# Side-chain swaps in a nanobody against a DUF5615 family PIN-like protein

The binder, a nanobody, covered a surface of this bacterial protein made of two helical segments, an exposed loop and nearby strand residues.

Target sequence: MNFLADESCDFEVVRILRVAGHDVTSIAEVSPRLPDRSVIELAVRRKMILLTEDKDFGQLVYAGASPSGTVILLRFPANARAALPAAVTDLITQKGSELSGCFAVVQPGRVRITRMPGSSGRD

Starting binder: QVQLVESGGGLVQPGGSLRLSCAASGFSISGITIAWFRQAPGKEREGVSWLNVKSGSTTYVDSVKDRFTISRHNANNTVYLQMNMLKPEDTAIYYCAALLVPRDPYDEDAYDYWGQGTQVTVSS

Structure prediction before any mutation:
């Protein structure tokens, strides 16, 4: 699968997804300070799954939704950080093919998946 | 706003030199590939030179090898194309482009951002 991690995304998530054989582009590595709207636009244009821990960034994507956009918002408090990488890999393994056009919120022990506004089907 | 701006084009006689600049604003080029493409009148756009900014690795199309040098100046988020021993067949609009998502750098459709171009004319 093809992921775009914004600057807020814990790099351990980037690392474990790469170990699992996924293509992960990290904004922190390739182009620090790329504006949030440009990160979103890039992810949509290149059909990448956007990984973020920034709730405000996730809200921006949801409110300005592209029907083809796919977002994973990671909400892990400091005392649950150890569970974060496994939660991401479990989501991808179990539901990766179902994420297209969806907004997924991942928390300790919880995953909530909703379709992006305006999305009407698979593509 | 994310932008690439080319400059340094112009009219030059055969055998002359020009230095093109590609200045990036609104994003960092530090971890990406920057490339120069050119489009001659009536022809398709073609790749000229590629720089992996992080590694410093450079590549050139054979027709410009040993005449053109691509480089980066670290302090100003800018890439240069030094063009020496210019020939009439080098006449084209020169574009810089940025590859943020790692993909085939020789495929122009892989590039995420493009400048508007600068004209280079090599004529007597």
């Amino acid at each position: 699968m093809n992921f775009l991690a914004d600057e807020s995304c814990d790099f351990e998530v980037v690392r474990i997804l790469r170990v699992a054989g996924h293509d992960v582009t990290s904004i922190a590595e390739v182009s620090p300070r790329l504006p949030d709207r440009s990160v979103i636009e890039l992810a949509v244009r290149r059909k990448m799954i956007l990984l973020t821990e920034d709730k405000d960034f996730g809200q921006l994507v949801y409110a300005g939704a592209s029907p083809s956009g796919t977002v994973i918002l990671l909400r892990f408090p400091a005392n649950a950080r150890a569970a974060l990488p496994a939660a991401v890999t479990d989501l991808i393994t179990q539901k990766g093919s179902e994420l297209s056009g969806c907004f997924a919120v991942v928390q300790p022990g919880r995953v909530r998946i909703t379709r992006m506004p305006g999305s009407s089907g698979r593509d | 706003q994310v932008q690439l701006v080319e400059s340094g084009g112009g009219l030059v006689q055969p055998g002359g030199s020009l230095r093109l600049s590609c200045a990036a604003s609104g994003f960092s080029i530090s971890g990406i590939t920057i490339a120069w493409f050119r489009q001659a009148p009536g022809k398709e756009r073609e790749g000229v030179s590629w720089l992996n900014v992080k590694s410093g690795s450079t590549t050139y199309v054979d027709s410009v090898k040993d005449r053109f040098t691509i480089s980066r100046h670290n302090a100003n988020n800018t890439v240069y194309l030094q063009m020496n021993m210019l020939k009439p067949e080098d006449t084209a609009i020169y574009y810089c482009a940025a590859l943020l998502v790692p993909r085939d750098p020789y495929d122009e459709d892989a590039y995420d951002y493009w400048g508007q171009g600068t004209q280079v004319t090599v004529s007597s």

Numbering runs sequentially along each chain, rather than by an antibody scheme. Binder CDR1 lay along target V30, S31 and L34, while CDR3 covered the target's hydrophobic L42 and M48 and basic R45 and R46. All structures and binding effects were computed, not measured. Each candidate was made from, and compared with, the reference, the best design up to that point.

## G31->Y

Predicted binding after G31->Y moved sharply downward. Binder G31 had formed a backbone-to-backbone hydrogen bond with target V30, and the candidate had no reliable pose. So close an approach may leave no room for an aromatic ring.

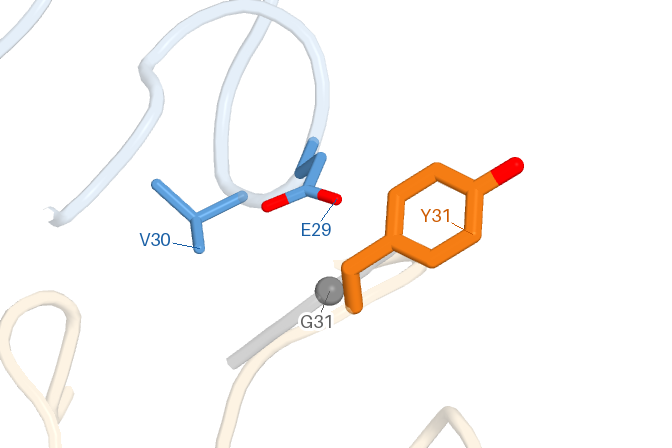
G31->Y near target E29 and V30, with the old side chain gray, the new one orange and target residues blue. Throughout, dashed lines are the polar contacts of just the one model drawn; a bond that most other predictions lack is treated as absent in the text.

## D109->Q + A110->Y

With D109->Q + A110->Y, the predicted outcome was an improvement, and both swaps were kept. Binder Y110 retained alanine's backbone hydrogen bond to target R46, whereas Q109 lost aspartate's and only grazed that residue. Binder R103 no longer sat near R46, possibly easing repulsion, but neither swap could be credited alone.

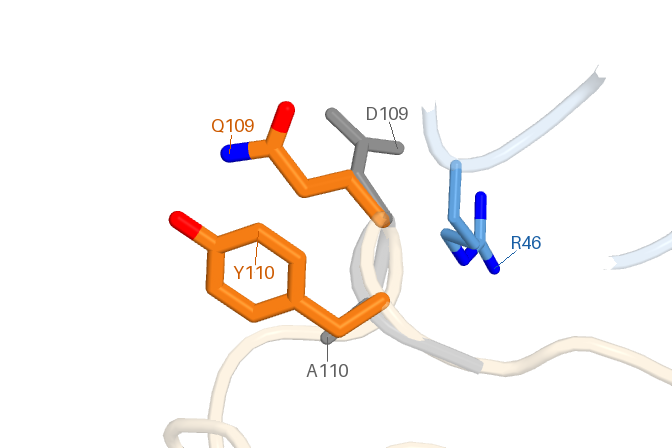
D109->Q + A110->Y beside target R46.

## L100->R + D112->V

The L100->R + D112->V candidate showed greatly reduced predicted binding and no dependable pose. Binder L100 had packed against target L34 and L42, and binder D112 had formed salt bridges with R45 and R46. Adding a positive charge while removing a negative one probably suited this basic patch poorly.

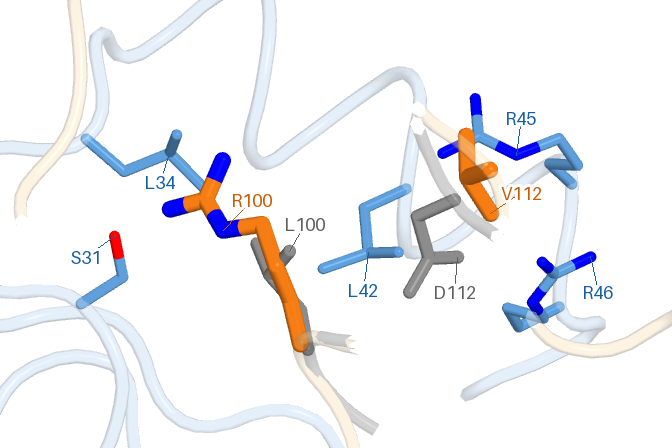
L100->R + D112->V on the earlier pose, with target L34, L42, R45 and R46.

## S28->I + S30->P

The predicted effect of S28->I + S30->P was a large reduction, with no convincing pose. Binder S28 had hydrogen-bonded through the backbone to target S31 and rested against S31 and P32; binder S30 had only brushed the target. A branched side chain or a rigid proline may have distorted CDR1.

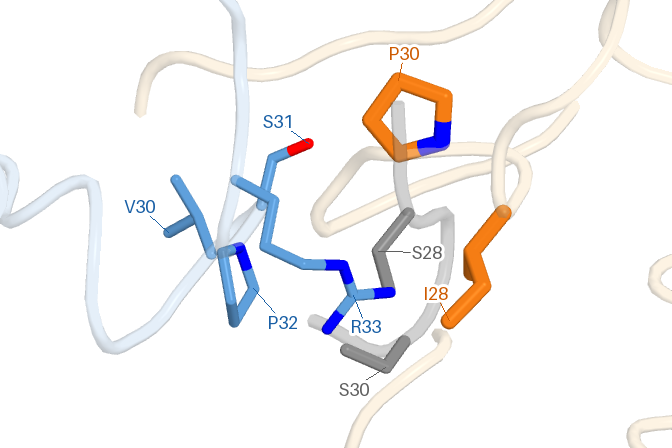
S28->I + S30->P on the earlier pose, with target V30, S31 and P32.

## G26->L + G31->S

Modelled binding fell steeply after G26->L + G31->S, and the pose became uncertain. Binder G26 had only skimmed target R33 and P35. The earlier tyrosine result made position 31 the likelier cause, suggesting that even serine might disturb the backbone bond to target V30.

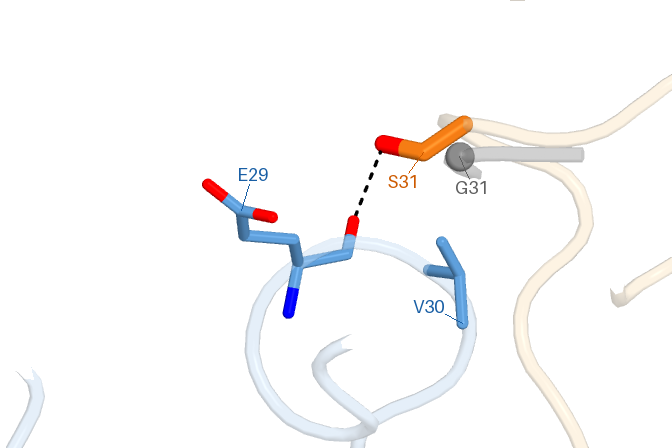
G31->S near target E29 and V30.

## G31->W + L100->W

Introducing G31->W + L100->W brought a large predicted decline and no reliable pose. Either indole could have crowded the interface, one at the backbone contact with target V30, the other where leucine had fitted against target L34 and L42.

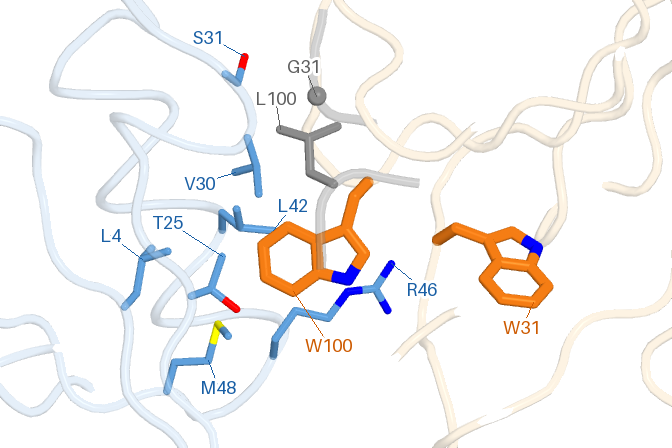
G31->W + L100->W among target V30, S31, L42 and M48.

## G26->L + I32->T

The G26->L + I32->T candidate showed improved predicted binding and became the reference. Binder L26 lightly touched target R33, L34 and P35, while T32 made less contact with target V30 than isoleucine had. Binder L100 shifted its packing from target L34 to S31. These contacts did not explain the gain, but leucine's acceptance at 26 further implicated G31->S in the earlier loss.

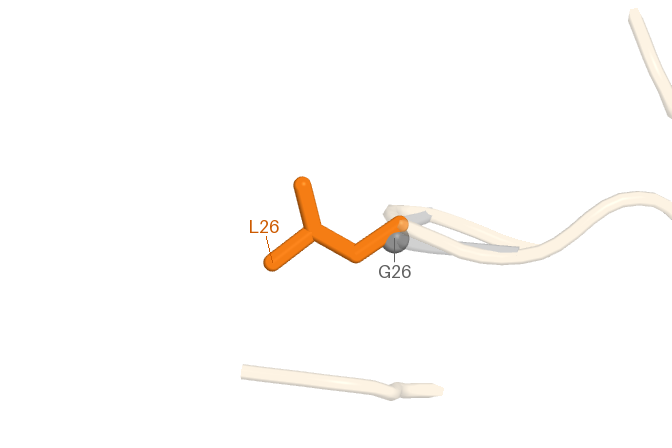
G26->L, with no target residue close enough to draw.

## L99->M

The predicted effect of L99->M was an improvement, and it was carried forward. Neither residue contacted the target consistently. However, binder L100 regained target L34, and binder R103 formed a salt bridge with target D23, so the flexible methionine may have helped indirectly by repositioning CDR3.

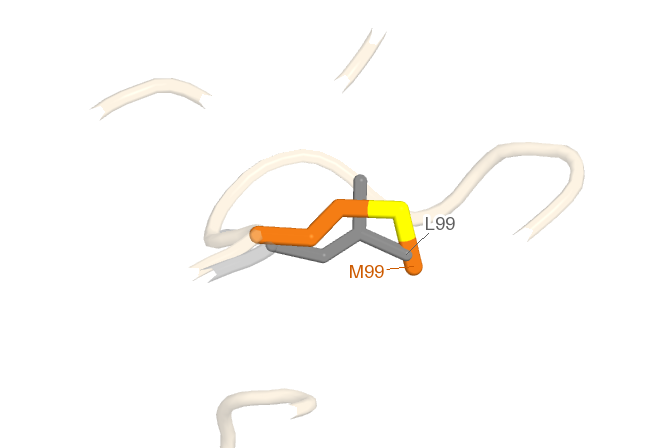
L99->M, with no target residue close enough to draw.

## S30->N

Per the model, binding after S30->N moved downward. The binder's serine had grazed target V30 and P32, whereas asparagine reached only V30. So small a contact change did not clearly account for the decline.

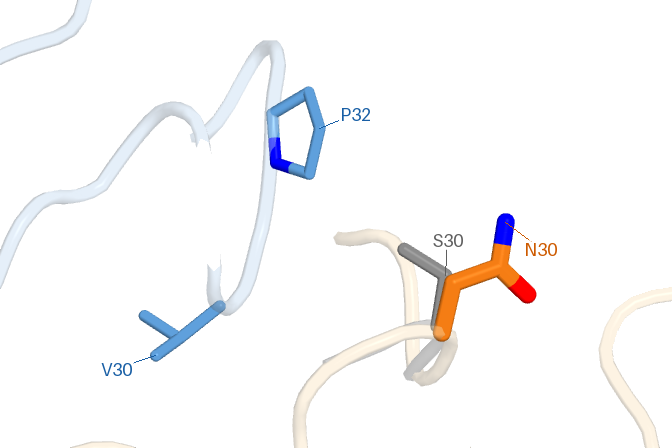
S30->N near target V30 and P32.

## P102->L + Y113->V

For P102->L + Y113->V, the computed outcome was a steep decline, without a trustworthy pose. Binder P102 had been in marginal contact with target T25, and binder Y113 with L34, S38 and R45. With so little direct contact at stake, a change in CDR3 shape was a plausible cause.

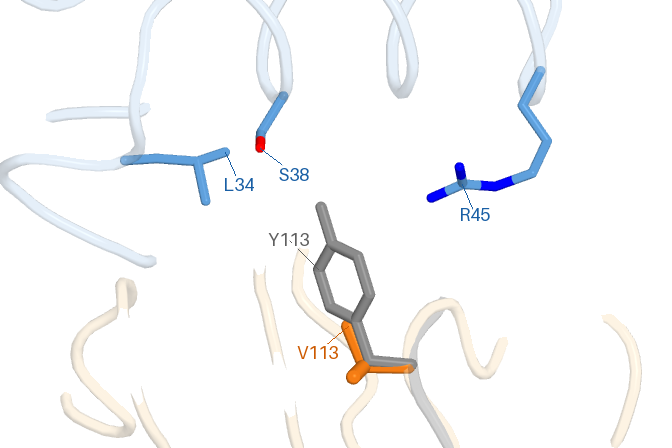
Y113->V on the earlier pose, with target L34, S38 and R45.

## S30->G + L100->S

The S30->G + L100->S candidate showed much weaker predicted binding and no settled pose. Binder L100 had packed against target S31, L34 and L42, a largely nonpolar surface that small, polar serine would cover poorly. Glycine at the lightly engaged position 30 may also have loosened CDR1.

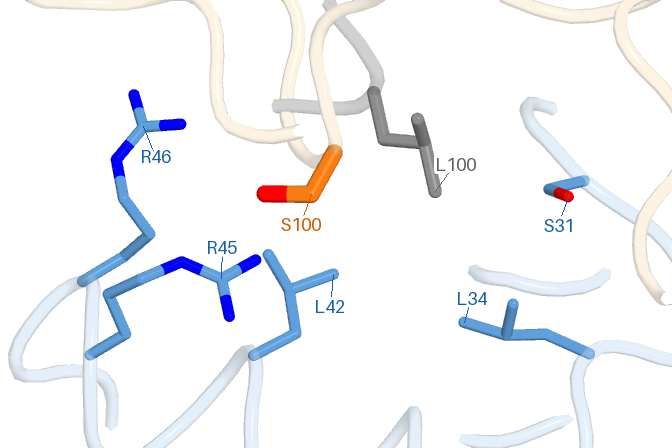
L100->S on the earlier pose, with target S31, L34 and L42.

## R103->K + P105->S

The modelled effect of R103->K + P105->S was a large reduction, leaving no credible pose. Binder R103, though again near target R46, had hydrogen-bonded to target N2 and paired with D23. Lysine kept the charge but lacked the guanidinium group that can serve both partners. Binder P105 had no steady contact but may have stiffened the loop.

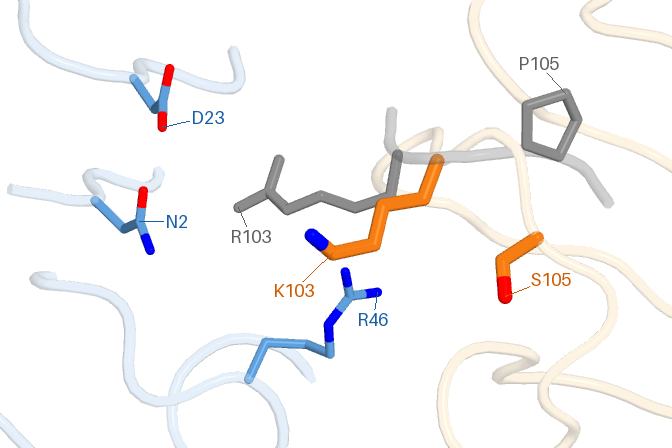
R103->K + P105->S with target N2, D23 and R46.

## G31->I

Predicted binding after G31->I dropped sharply, and no reliable pose emerged. As with the other replacements here, the backbone bond to target V30 may have required glycine's small size or conformational freedom.

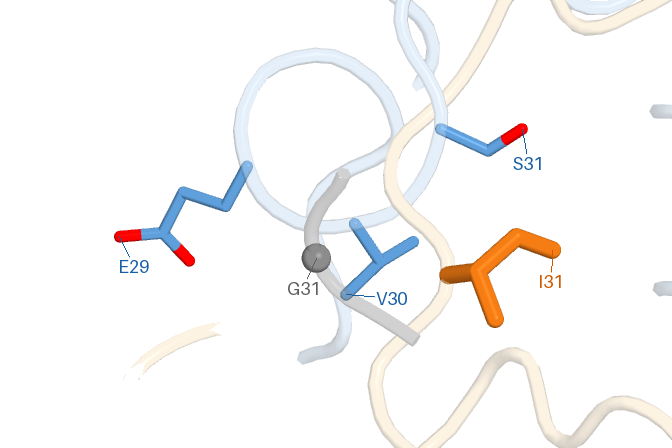
G31->I on the earlier pose, with target E29, V30 and S31.

## R103->K + D112->W

Making R103->K + D112->W produced a large predicted decline and an uncertain pose. Tryptophan could not replace binder D112's salt bridges to target R45 and R46, and lysine again put the links to target N2 and D23 at risk. Their separate contributions remained unresolved.

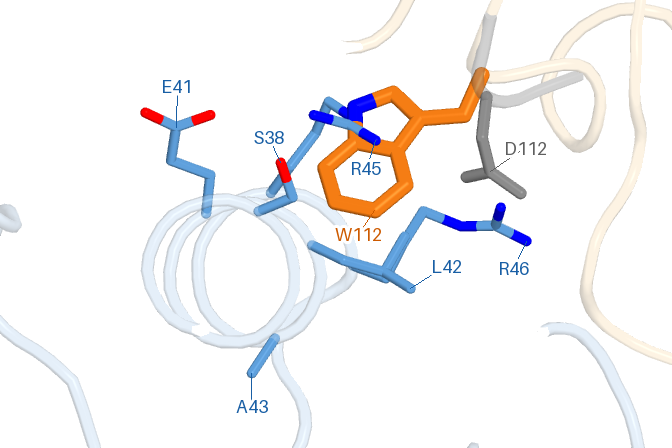
D112->W on the earlier pose, with target L42, R45 and R46.

## L26->Y

The L26->Y candidate showed essentially unchanged predicted binding, so leucine stayed. Both side chains only brushed target P35, consistent with a peripheral position that has room for a large residue.

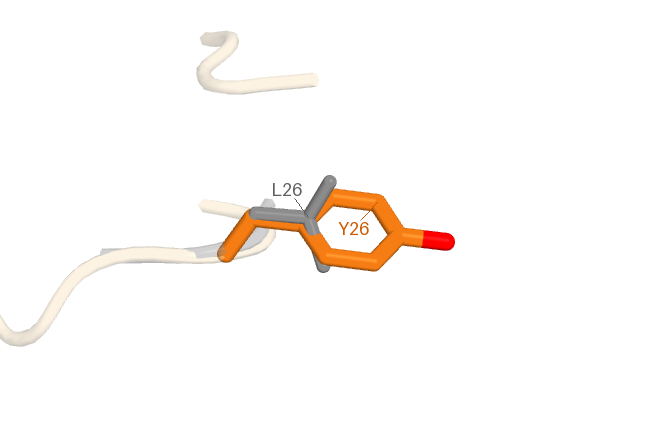
L26->Y, with no target residue close enough to draw.

## L26->V + S28->N

The predicted effect of L26->V + S28->N was a reduction. Binder V26 packed against target P35, but the binder's framework V2 lost that contact. Binder N28 kept serine's backbone hydrogen bond to target S31 without its packing. These losses may have outweighed the new contact.

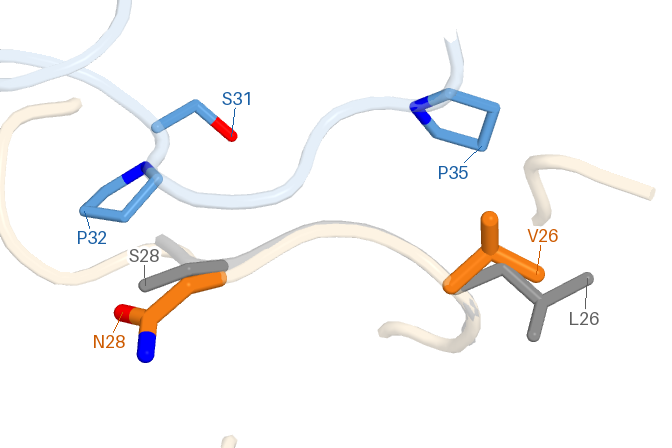
L26->V + S28->N near target S31, P32 and P35.

## S30->K + D112->P

Computed binding after S30->K + D112->P moved far downward, with no dependable pose. Proline removed the carboxylate that had paired with target R45 and R46 and may have bent CDR3. Lysine's role at the lightly touching binder position 30 was unclear.

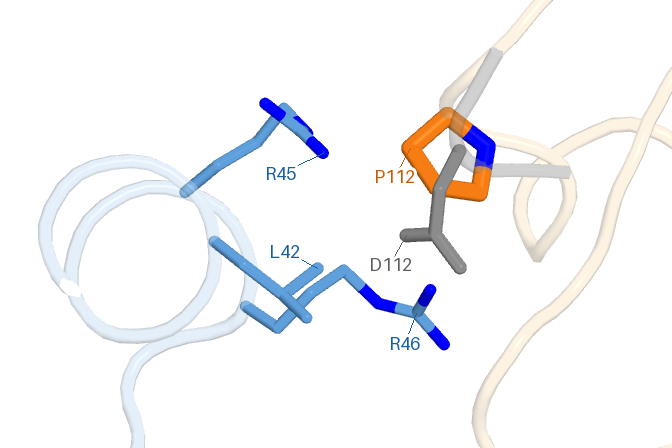
D112->P on the earlier pose, with target L42, R45 and R46.

## The final design and the target's preferences

The best design carried G26->L + I32->T + L99->M + D109->Q + A110->Y. Its predicted binding was far better than that of the starting binder, with moderate confidence in the modelled interface.

Final binder: QVQLVESGGGLVQPGGSLRLSCAASLFSISGTTIAWFRQAPGKEREGVSWLNVKSGSTTYVDSVKDRFTISRHNANNTVYLQMNMLKPEDTAIYYCAAMLVPRDPYDEQYYDYWGQGTQVTVSS

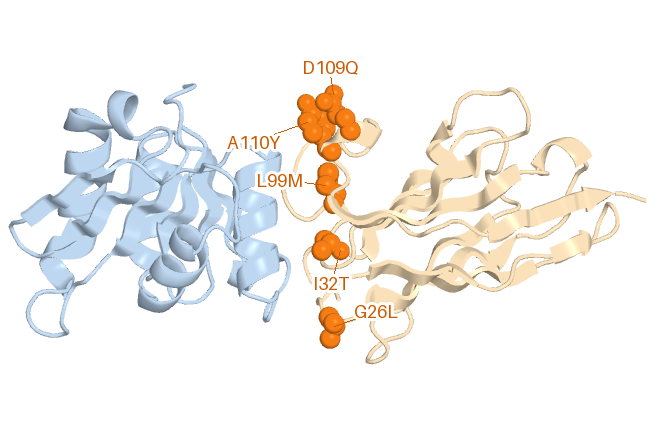
The final complex, with the target pale blue, the binder pale orange and the changed side chains as orange spheres.

In CDR1, the predictions favored glycine at binder position 31 for the backbone bond to target V30, and serine at 28 against target S31. Binder V2 and F27 supplied hydrophobic cover for target P35 and L34.

In CDR3, they favored medium-sized aliphatic residues, L100 and V101, over target L34, L42 and M48. Arginine at 103 met target N2 and D23, aspartate at 112 paired with target R45 and R46, and the backbone of Y110 bonded to R46. The preferences at 28, 100, 103 and 112 were inferred from paired swaps only.

The predicted gains came from peripheral or supporting positions, with these main contacts preserved. The predictions argued against any side chain at binder 31, asparagine at 30, a charged, small polar or bulky residue at 100, lysine at 103, and loss of the negative charge at 112.